Nanobody mutations against a four helix bundle protein from Opitutae

The most distinctive residue at this site is a glycine in the middle of a helix, which leaves a shallow hollow between larger side chains. It belongs to a four helix bundle protein from Opitutae, and the binder is a nanobody. Every structure and binding outcome here is predicted computationally, not measured.

Target: MPAIFDHERLVAYQRALKFIAWVAPLLDELPAKISVRDQLDRASTSIPLNLAEGNGKRSFVDRSRYLDSARGSGLECAACLDVLVTRRLLTAERADEGKSILLEVVSTTAGLIAHFAKQVREEQAEYGAAGRTEEKEEEEEEEEEKE

Starting nanobody: QVQLQESGGGLVQAGGSLTLSCAVSGLTSDDYIVGWFRQAPGKEREFVAAILWIDDSTYYTDSVKGRFTISRDNAKNTVFLQMNSLKPEDTAVYYCAAVNVFDLADSSLWGSKAYWGQGTQVTVSS

Here is the predicted structure of the unmutated complex.
Amino acid sequence: MPAIFDHERLVAYQRALKFIAWVAPLLDELPAKISVRDQLDRASTSIPLNLAEGNGKRSFVDRSRYLDSARGSGLECAACLDVLVTRRLLTAERADEGKSILLEVVSTTAGLIAHFAKQVREEQAEYGAAGRTEEKEEEEEEEEEKE
Amino acid sequence: QVQLQESGGGLVQAGGSLTLSCAVSGLTSDDYIVGWFRQAPGKEREFVAAILWIDDSTYYTDSVKGRFTISRDNAKNTVFLQMNSLKPEDTAVYYCAAVNVFDLADSSLWGSKAYWGQGTQVTVSS
Repeated sequence: MPAIFDHERLVAYQRALKFIAWVAPLLDELPAKISVRDQLDRASTSIPLNLAEGNGKRSFVDRSRYLDSARGSGLECAACLDVLVTRRLLTAERADEGKSILLEVVSTTAGLIAHFAKQVREEQAEYGAAGRTEEKEEEEEEEEEKE
Repeated sequence: QVQLQESGGGLVQAGGSLTLSCAVSGLTSDDYIVGWFRQAPGKEREFVAAILWIDDSTYYTDSVKGRFTISRDNAKNTVFLQMNSLKPEDTAVYYCAAVNVFDLADSSLWGSKAYWGQGTQVTVSS
């Protein structure tokens, strides 16, 4: 195994950066005053930032929380593109280009989540033999919505 | 090494069905995603469908939802794309692809570890 798993080596991170490059000219073309533009800008930026933050955590549970936030931001980006198409500010064909990248981001992020979910179950099986480990209550990843 | 070989492409009338197969070998863990991309003339290659090796979760692009189904066999060495209600817009070269979600670089620090088949042509006539 490589000595480090920094976020730059994650497939999901590289595809997230490809989406950033794809969305940048679109953001420059959109009217500055519409809220969906700002939402798309924030959601797209959040994808690689959450991937990088989660990759730096040692706890599998903490990694999964940041990965789930990144996946959620990817889905939010897709919805923003749908809003733009509906408002006739983006063609369906161009939106399909962006959604293709986002599907790669979302699916590879889901693969990371599933990987760490398996490792959490394996850790819990080890601790369960010695006694019940207090599990953190699953707090919905409520925080991204505040932004 | 991961190797992918597509088969099953061909000419079909609009409204028809076709099943693509991808023989997959050399996967080293459950952390792979295997799926299908397509490239129509003059367009960039686009995501069609994928299946996660670890838990069989599936993902589809919106234009194929409800018409295409990705699956794999019980031996986990063949991935299928069942394509129903085909439209002329589905005409493309279809590529099987696999990627490990971790960058396990034996020989590359930046390279995508995506593996690609040679492609199979699907032509839907009106």

Numbering runs sequentially along each chain, without an antibody scheme. The nanobody's CDR1, CDR2 and framework lie along the target helix running from Lys99 past Gly111 to Lys118, while CDR3 also reaches target Leu10 and Val11. All mutations are in the nanobody, and each mutant is compared with the baseline, the best design so far.

1. With p.Asp30Met and p.Tyr59Asp, the modelled interaction gets much weaker. In the baseline, Asp30 in CDR1 grazes target Lys118, and Tyr59 in CDR2 lies across target Val106, Ser107 and Ala110. The mutant has no reliable placement. Trading an aromatic ring for a charge on this mostly nonpolar patch is probably costly, though either mutation could contribute.

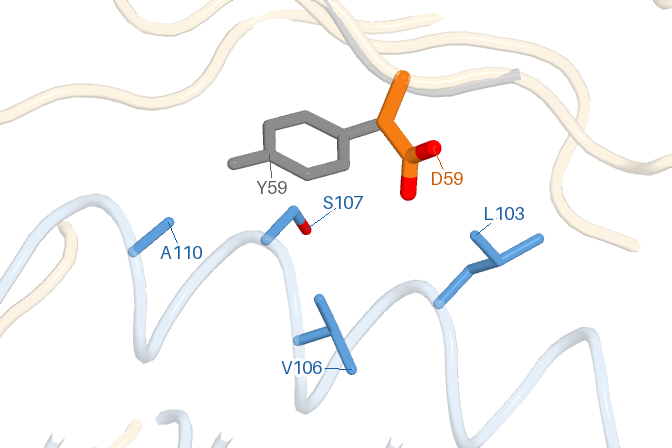
p.Tyr59Asp overlaid on the earlier pose near target Val106, Ser107 and Ala110, with the old side chain gray, the new one orange and target residues blue. These views use one predicted model apiece and draw its polar contacts as dashes; the text goes by what most predictions agree on, which may be fewer bonds.

2. p.Val99Lys weakens the modelled interaction sharply. Val99 in CDR3 rests against target Val11, and with lysine no dependable pose emerges. A long, charged side chain likely suits this small hydrophobic contact poorly.

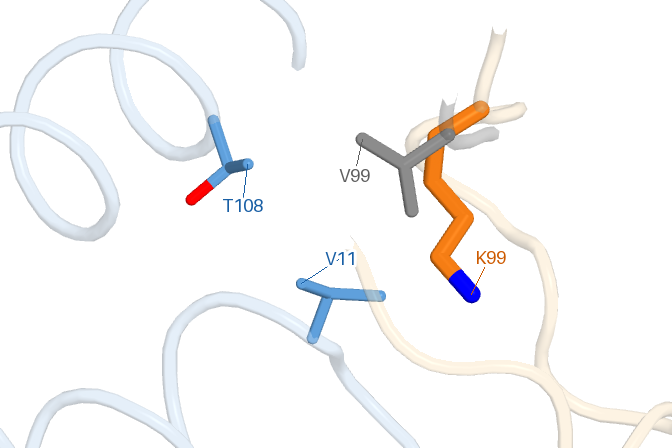
p.Val99Lys beside target Val11 and Thr108.

3. p.Val101Thr makes the modelled interaction far weaker. Val101 in CDR3 sits against target Thr108, Gly111 and Leu112, and its backbone hydrogen bonds to that of target Val11. Threonine keeps only the Thr108 contact, and the pose moves. The two side chains are nearly the same shape, so the likely problem is a hydroxyl where a methyl was sheltered from water.

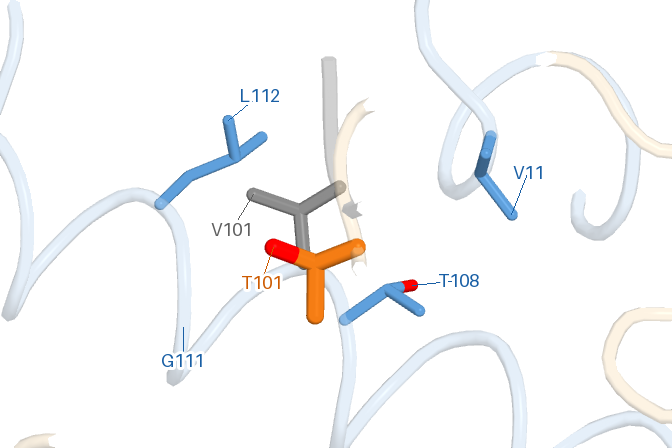
p.Val101Thr among target Val11, Thr108, Gly111 and Leu112.

4. After p.Asp31Tyr, the modelled interaction is much weaker. Asp31 in CDR1 both touches and hydrogen bonds to target His115, whereas the mutant cannot be placed with confidence. Tyrosine can hydrogen bond too, but its hydroxyl sits at the end of a bulky ring and probably cannot reproduce the short carboxylate's geometry.

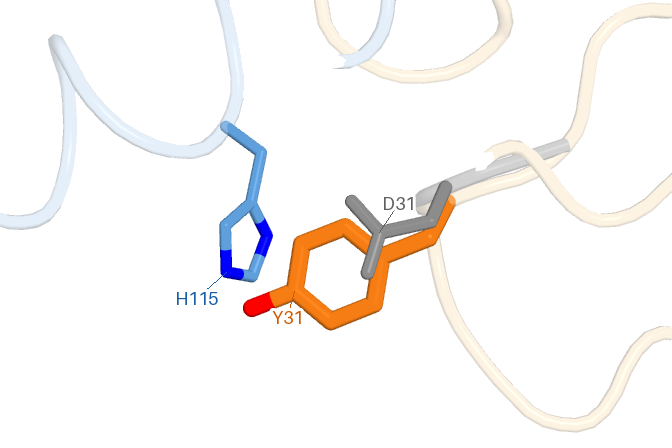
p.Asp31Tyr overlaid on the earlier pose at target His115.

5. Combining p.Asp31Ser with p.Val101Trp greatly weakens the modelled interaction. No trustworthy pose remains to show what replaces the Asp31 bond to target His115 or the fit of Val101 over target Gly111. Serine may be too short and tryptophan too large, but their effects cannot be separated.

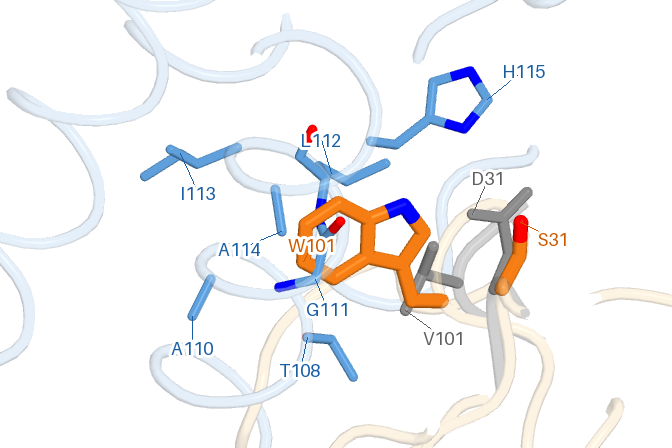
p.Val101Trp and p.Asp31Ser overlaid on the earlier pose near target Thr108, Gly111, Leu112 and His115.

6. For p.Phe102Gln with p.Leu104Met, both in CDR3, the modelled interaction gets far weaker. Phe102 nestles among target Leu10, Leu112, His115 and Phe116, while Leu104 has no persistent contact. The mutant's placement is uncertain. A polar amide in that largely hydrophobic pocket is the likelier culprit, though it is not tested alone.

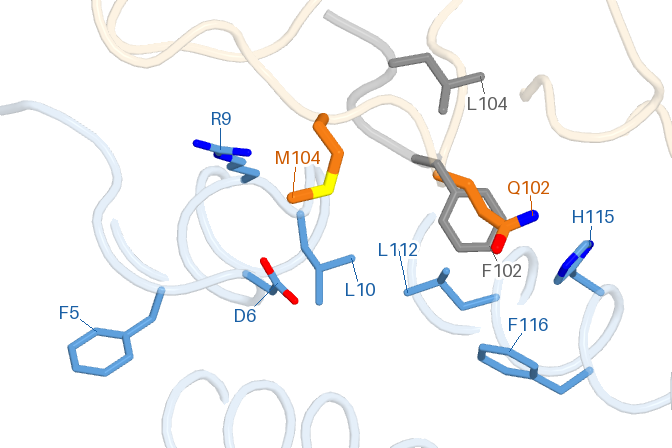
p.Phe102Gln and p.Leu104Met near target Arg9, Leu10, Leu112, His115 and Phe116.

7. p.Phe102Trp plus p.Asp103Thr leaves the modelled interaction much weaker. Trp102 reaches the same target residues as phenylalanine. Asp103 only brushes target Arg9, and threonine brushes Arg9 and Val11.

The larger changes lie elsewhere, as the nanobody shifts. Its framework Phe37 leaves target Glu104, Phe47 loses its packing and backbone hydrogen bond with target Ser100, and Asp62 comes near the like-charged target Asp96. New contacts from Tyr59 to target Leu103 and from Ala105 to target Gln14 evidently do not compensate. The larger ring may be levering the nanobody out of position.

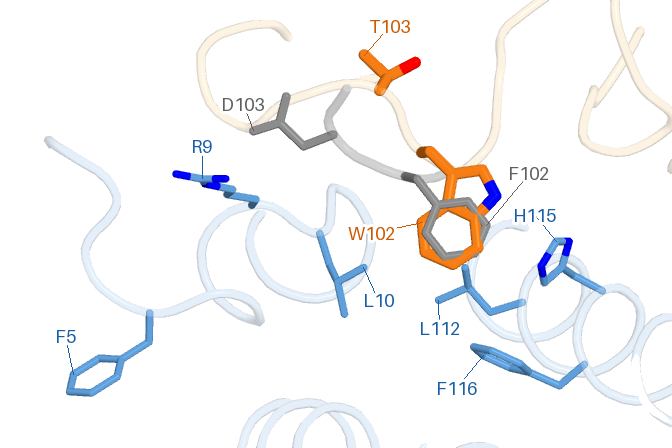
p.Phe102Trp and p.Asp103Thr near target Arg9, Leu10, Leu112, His115 and Phe116.

8. With p.Val101Leu and p.Phe102Met, the modelled interaction weakens greatly. Leu101 keeps target Thr108 and Gly111 but loses Leu112 and the backbone bond to Val11. Met102 keeps target Leu112 and His115 but loses Leu10 and Phe116. The pose shifts again, separating nanobody Ile33 from target Thr108 and Phe47 from target Ser100, and bringing Asp62 toward target Asp96. Both replacements are hydrophobic, which suggests that shape matters too.

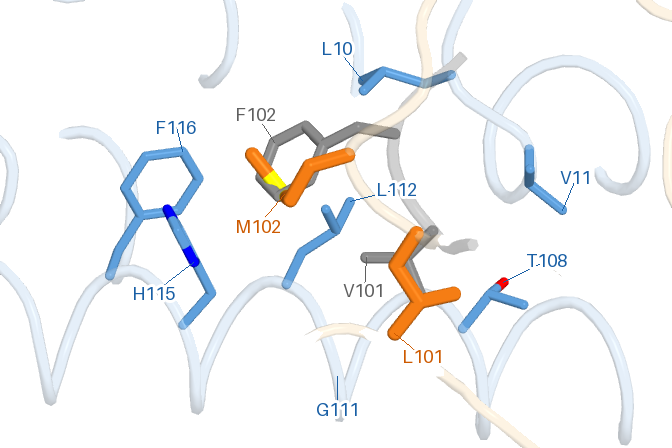
p.Val101Leu and p.Phe102Met against target Leu10, Thr108, Gly111, Leu112 and His115.

9. p.Ile33Tyr gives a far weaker modelled interaction. Ile33 in CDR1 fits against target Ser107 and Thr108, and the tyrosine mutant finds no convincing pose. Those small residues let the helix come close, probably leaving too little room for a ring.

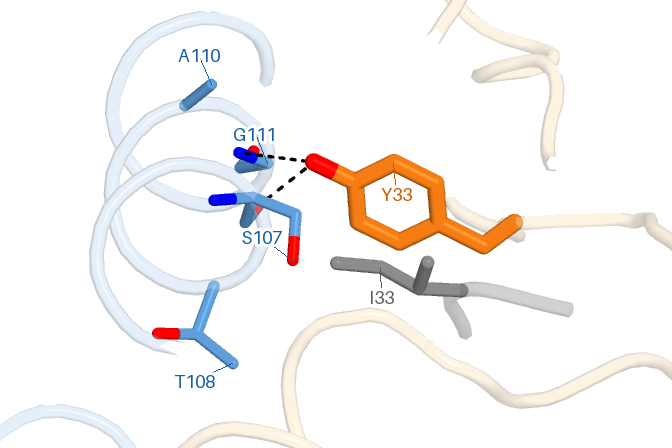
p.Ile33Tyr beside target Ser107 and Thr108.

10. Under p.Tyr59Ser, the modelled interaction becomes much weaker. Serine is too short to span target Val106, Ser107 and Ala110 as tyrosine does, and the complex is no longer reliably placed. This isolates position 59 and suggests that losing the ring is enough to hurt, even without the charge introduced in mutant 1.

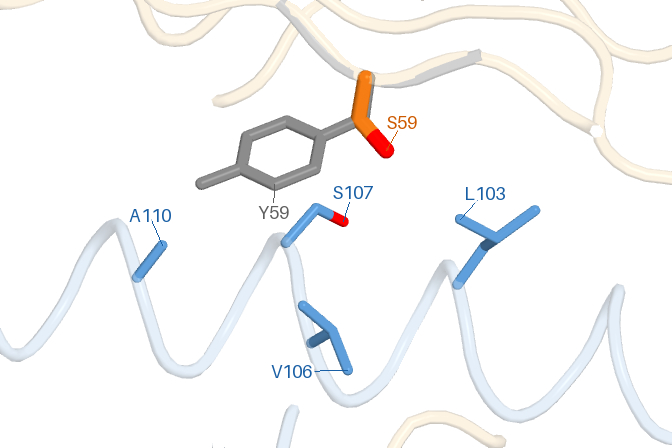
p.Tyr59Ser overlaid on the earlier pose near target Val106, Ser107 and Ala110.

11. With p.Phe102Leu and p.Trp110Phe, the modelled interaction gets stronger, and this mutant becomes the baseline. Leu102 retains only target His115 from the pocket that phenylalanine filled. Phe110, also in CDR3, meets target Lys18, where tryptophan had no lasting contact. The loop also trades backbone hydrogen bonds, losing Val101 to target Val11 and gaining Ala105 to target Arg9.

Two smaller hydrophobic side chains may let CDR3 settle differently, but neither mutation can take the credit alone. Filling the pocket completely is apparently not required.

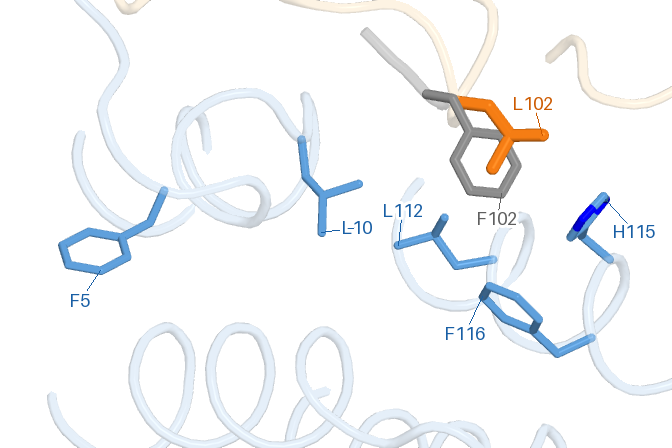
p.Phe102Leu near target Leu10, Leu112, His115 and Phe116.

12. p.Leu52His weakens the modelled interaction severely. Leu52 in CDR2 covers target Ala110 and Gly111, and with histidine the pose becomes uncertain. An alanine methyl and a bare stretch of helix probably offer little to satisfy a polar ring.

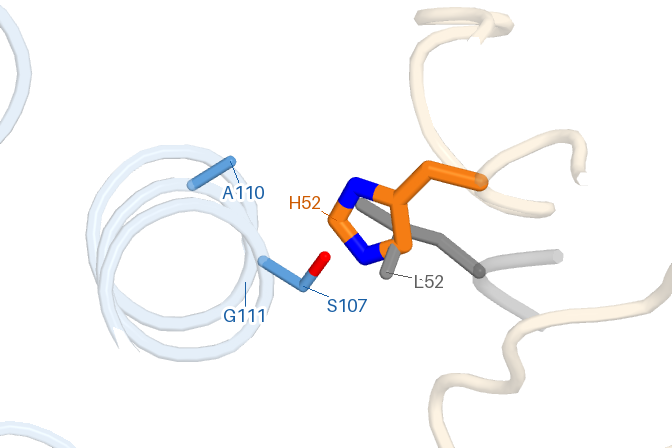
p.Leu52His over target Ala110 and Gly111.

13. Pairing p.Ser107Thr with p.Gly111Pro makes the modelled interaction much weaker. Neither nanobody Ser107 nor nanobody Gly111, both in CDR3, holds a steady target contact, yet the mutant has no credible pose. Lost contacts do not explain this. Proline may forbid a backbone conformation that glycine allows, though threonine could also contribute.

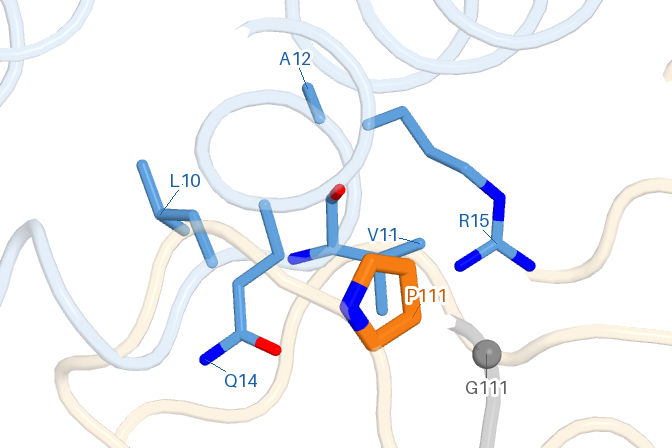
p.Gly111Pro overlaid on the earlier pose near target Val11, Gln14 and Arg15.

14. p.Leu104Pro strengthens the modelled interaction and is carried into the baseline. Since mutant 11, Leu104 has leaned on target Arg9. Proline makes no lasting contact, and the backbone bond from nanobody Ala105 to Arg9 disappears too. The contacts therefore do not account for the gain. One possibility is that proline, which restricts the backbone, steadies a useful CDR3 shape at this position.

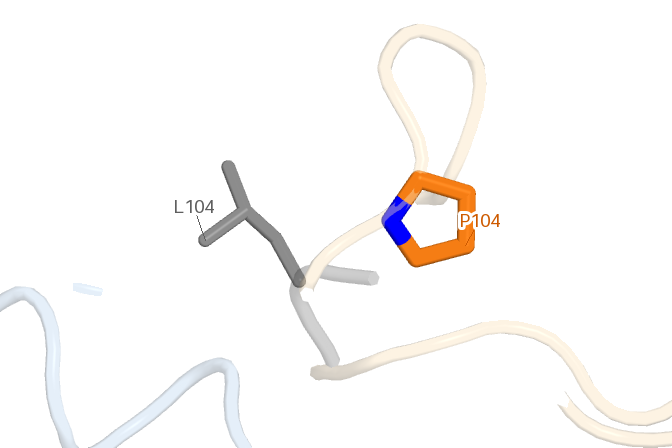
p.Leu104Pro with the old nanobody overlaid on the new pose and no target residue near enough to draw.

15. The modelled interaction with p.Ile54Gln and p.Leu109Phe is far weaker. Gln54 in CDR2 touches target Ala114 just as isoleucine does. Phe109 in CDR3 skims target Pro2, where leucine had no regular partner. These small differences leave the drop unexplained, although a polar amide may suit alanine less well, or the added ring may disturb the loop.

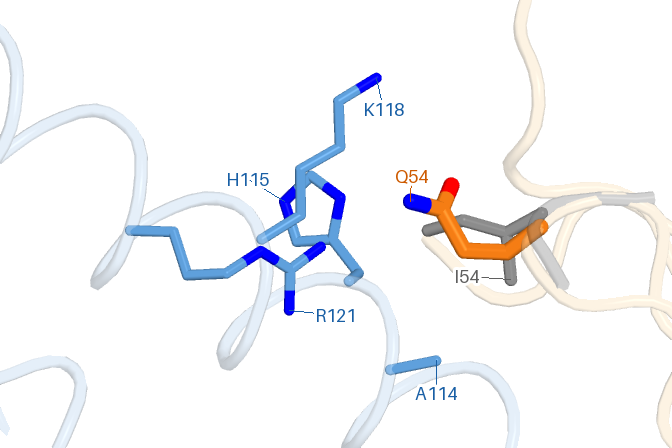
p.Ile54Gln near target Ala114 and Lys118.

16. p.Leu109Pro with p.Ser112Gly leaves the modelled interaction about the same, so the baseline stays. Position 109 has no steady target contact before or after. Nanobody Gly112 gains a backbone hydrogen bond to target Gln14 that serine lacked, without an evident net benefit.

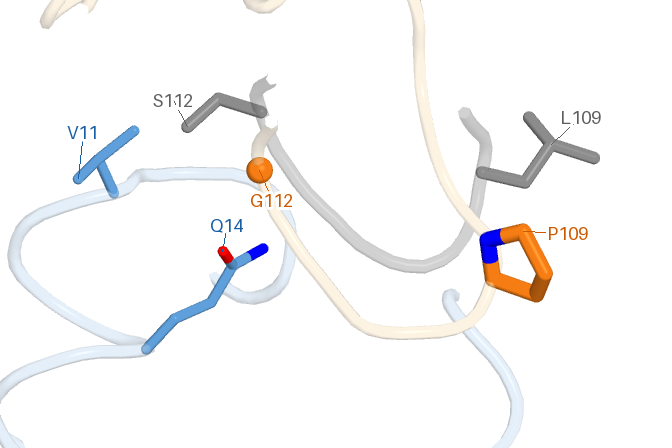
p.Leu109Pro and p.Ser112Gly near target Val11 and Gln14, with the old nanobody overlaid on the new pose.

17. With p.Asp106Gly, the modelled interaction hardly changes, and the mutation is not kept. Neither residue at this CDR3 position engages the target consistently. Nanobody Ser112 picks up a backbone hydrogen bond to target Gln14, which again seems to add little.

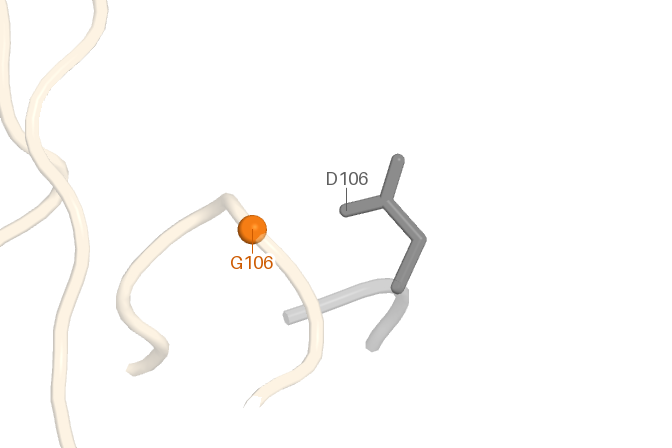
p.Asp106Gly with the old nanobody overlaid on the new pose and no target residue within drawing range.

18. p.Asp103Gln produces essentially no change in the modelled interaction and is not retained. In this baseline Asp103 forms a salt bridge with target Arg9, which glutamine only grazes. The charge pair may be worth little because water competes for both partners.

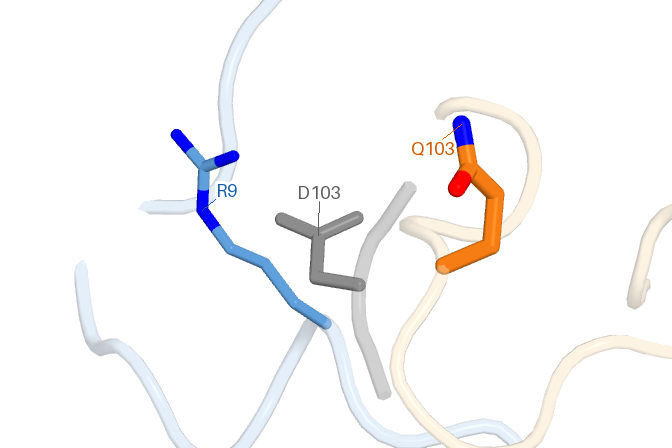
p.Asp103Gln beside target Arg9.

The best design overall is mutant 14, carrying p.Phe102Leu, p.Leu104Pro and p.Trp110Phe. Its modelled interaction is stronger than that of the starting nanobody, and its interface is predicted with confidence.

Final nanobody: QVQLQESGGGLVQAGGSLTLSCAVSGLTSDDYIVGWFRQAPGKEREFVAAILWIDDSTYYTDSVKGRFTISRDNAKNTVFLQMNSLKPEDTAVYYCAAVNVLDPADSSLFGSKAYWGQGTQVTVSS

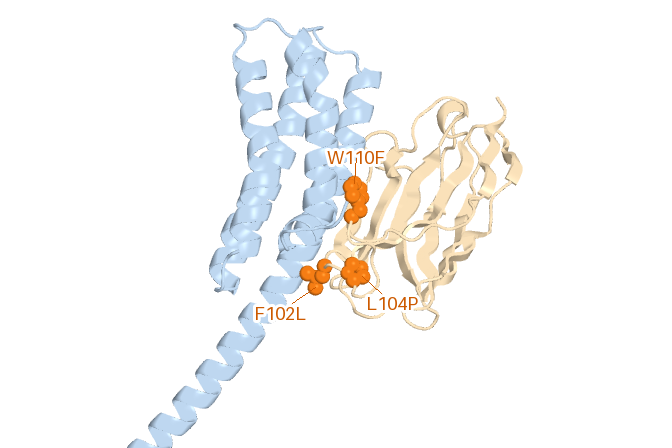
The final complex, with the target pale blue, the nanobody pale orange and side chains that differ from the start as orange spheres.

On this target, the predictions favor compact hydrophobic side chains around the glycine hollow: nanobody Ile33 on target Ser107 and Thr108, Leu52 on Ala110 and Gly111, and Val101 on Thr108, Gly111 and Leu112, with Val99 on nearby Val11. They also favor the broad ring of Tyr59 across target Val106 to Ala110, and a short hydrogen bond partner, Asp31, at target His115. In CDR3, the preferred combination is Leu102 against His115, together with Phe110 and Pro104.

The final model also keeps nanobody Ile54 on target Ala114, Phe37 on Glu104, and Phe47 on Ser100 and Leu103. Its salt bridges join nanobody Asp30, Lys43, Asp62 and Asp103 to target Lys118, Glu93, Lys99 and Arg9, respectively. Only the last is tested alone, and it appears dispensable.

The predictions argue against polar or charged replacements at nanobody positions 52, 99 and 101, bulky rings at 31 and 33, a small residue at 59, and CDR3 changes that pull the framework out of place. Extra contacts alone are a poor guide to a stronger modelled interaction.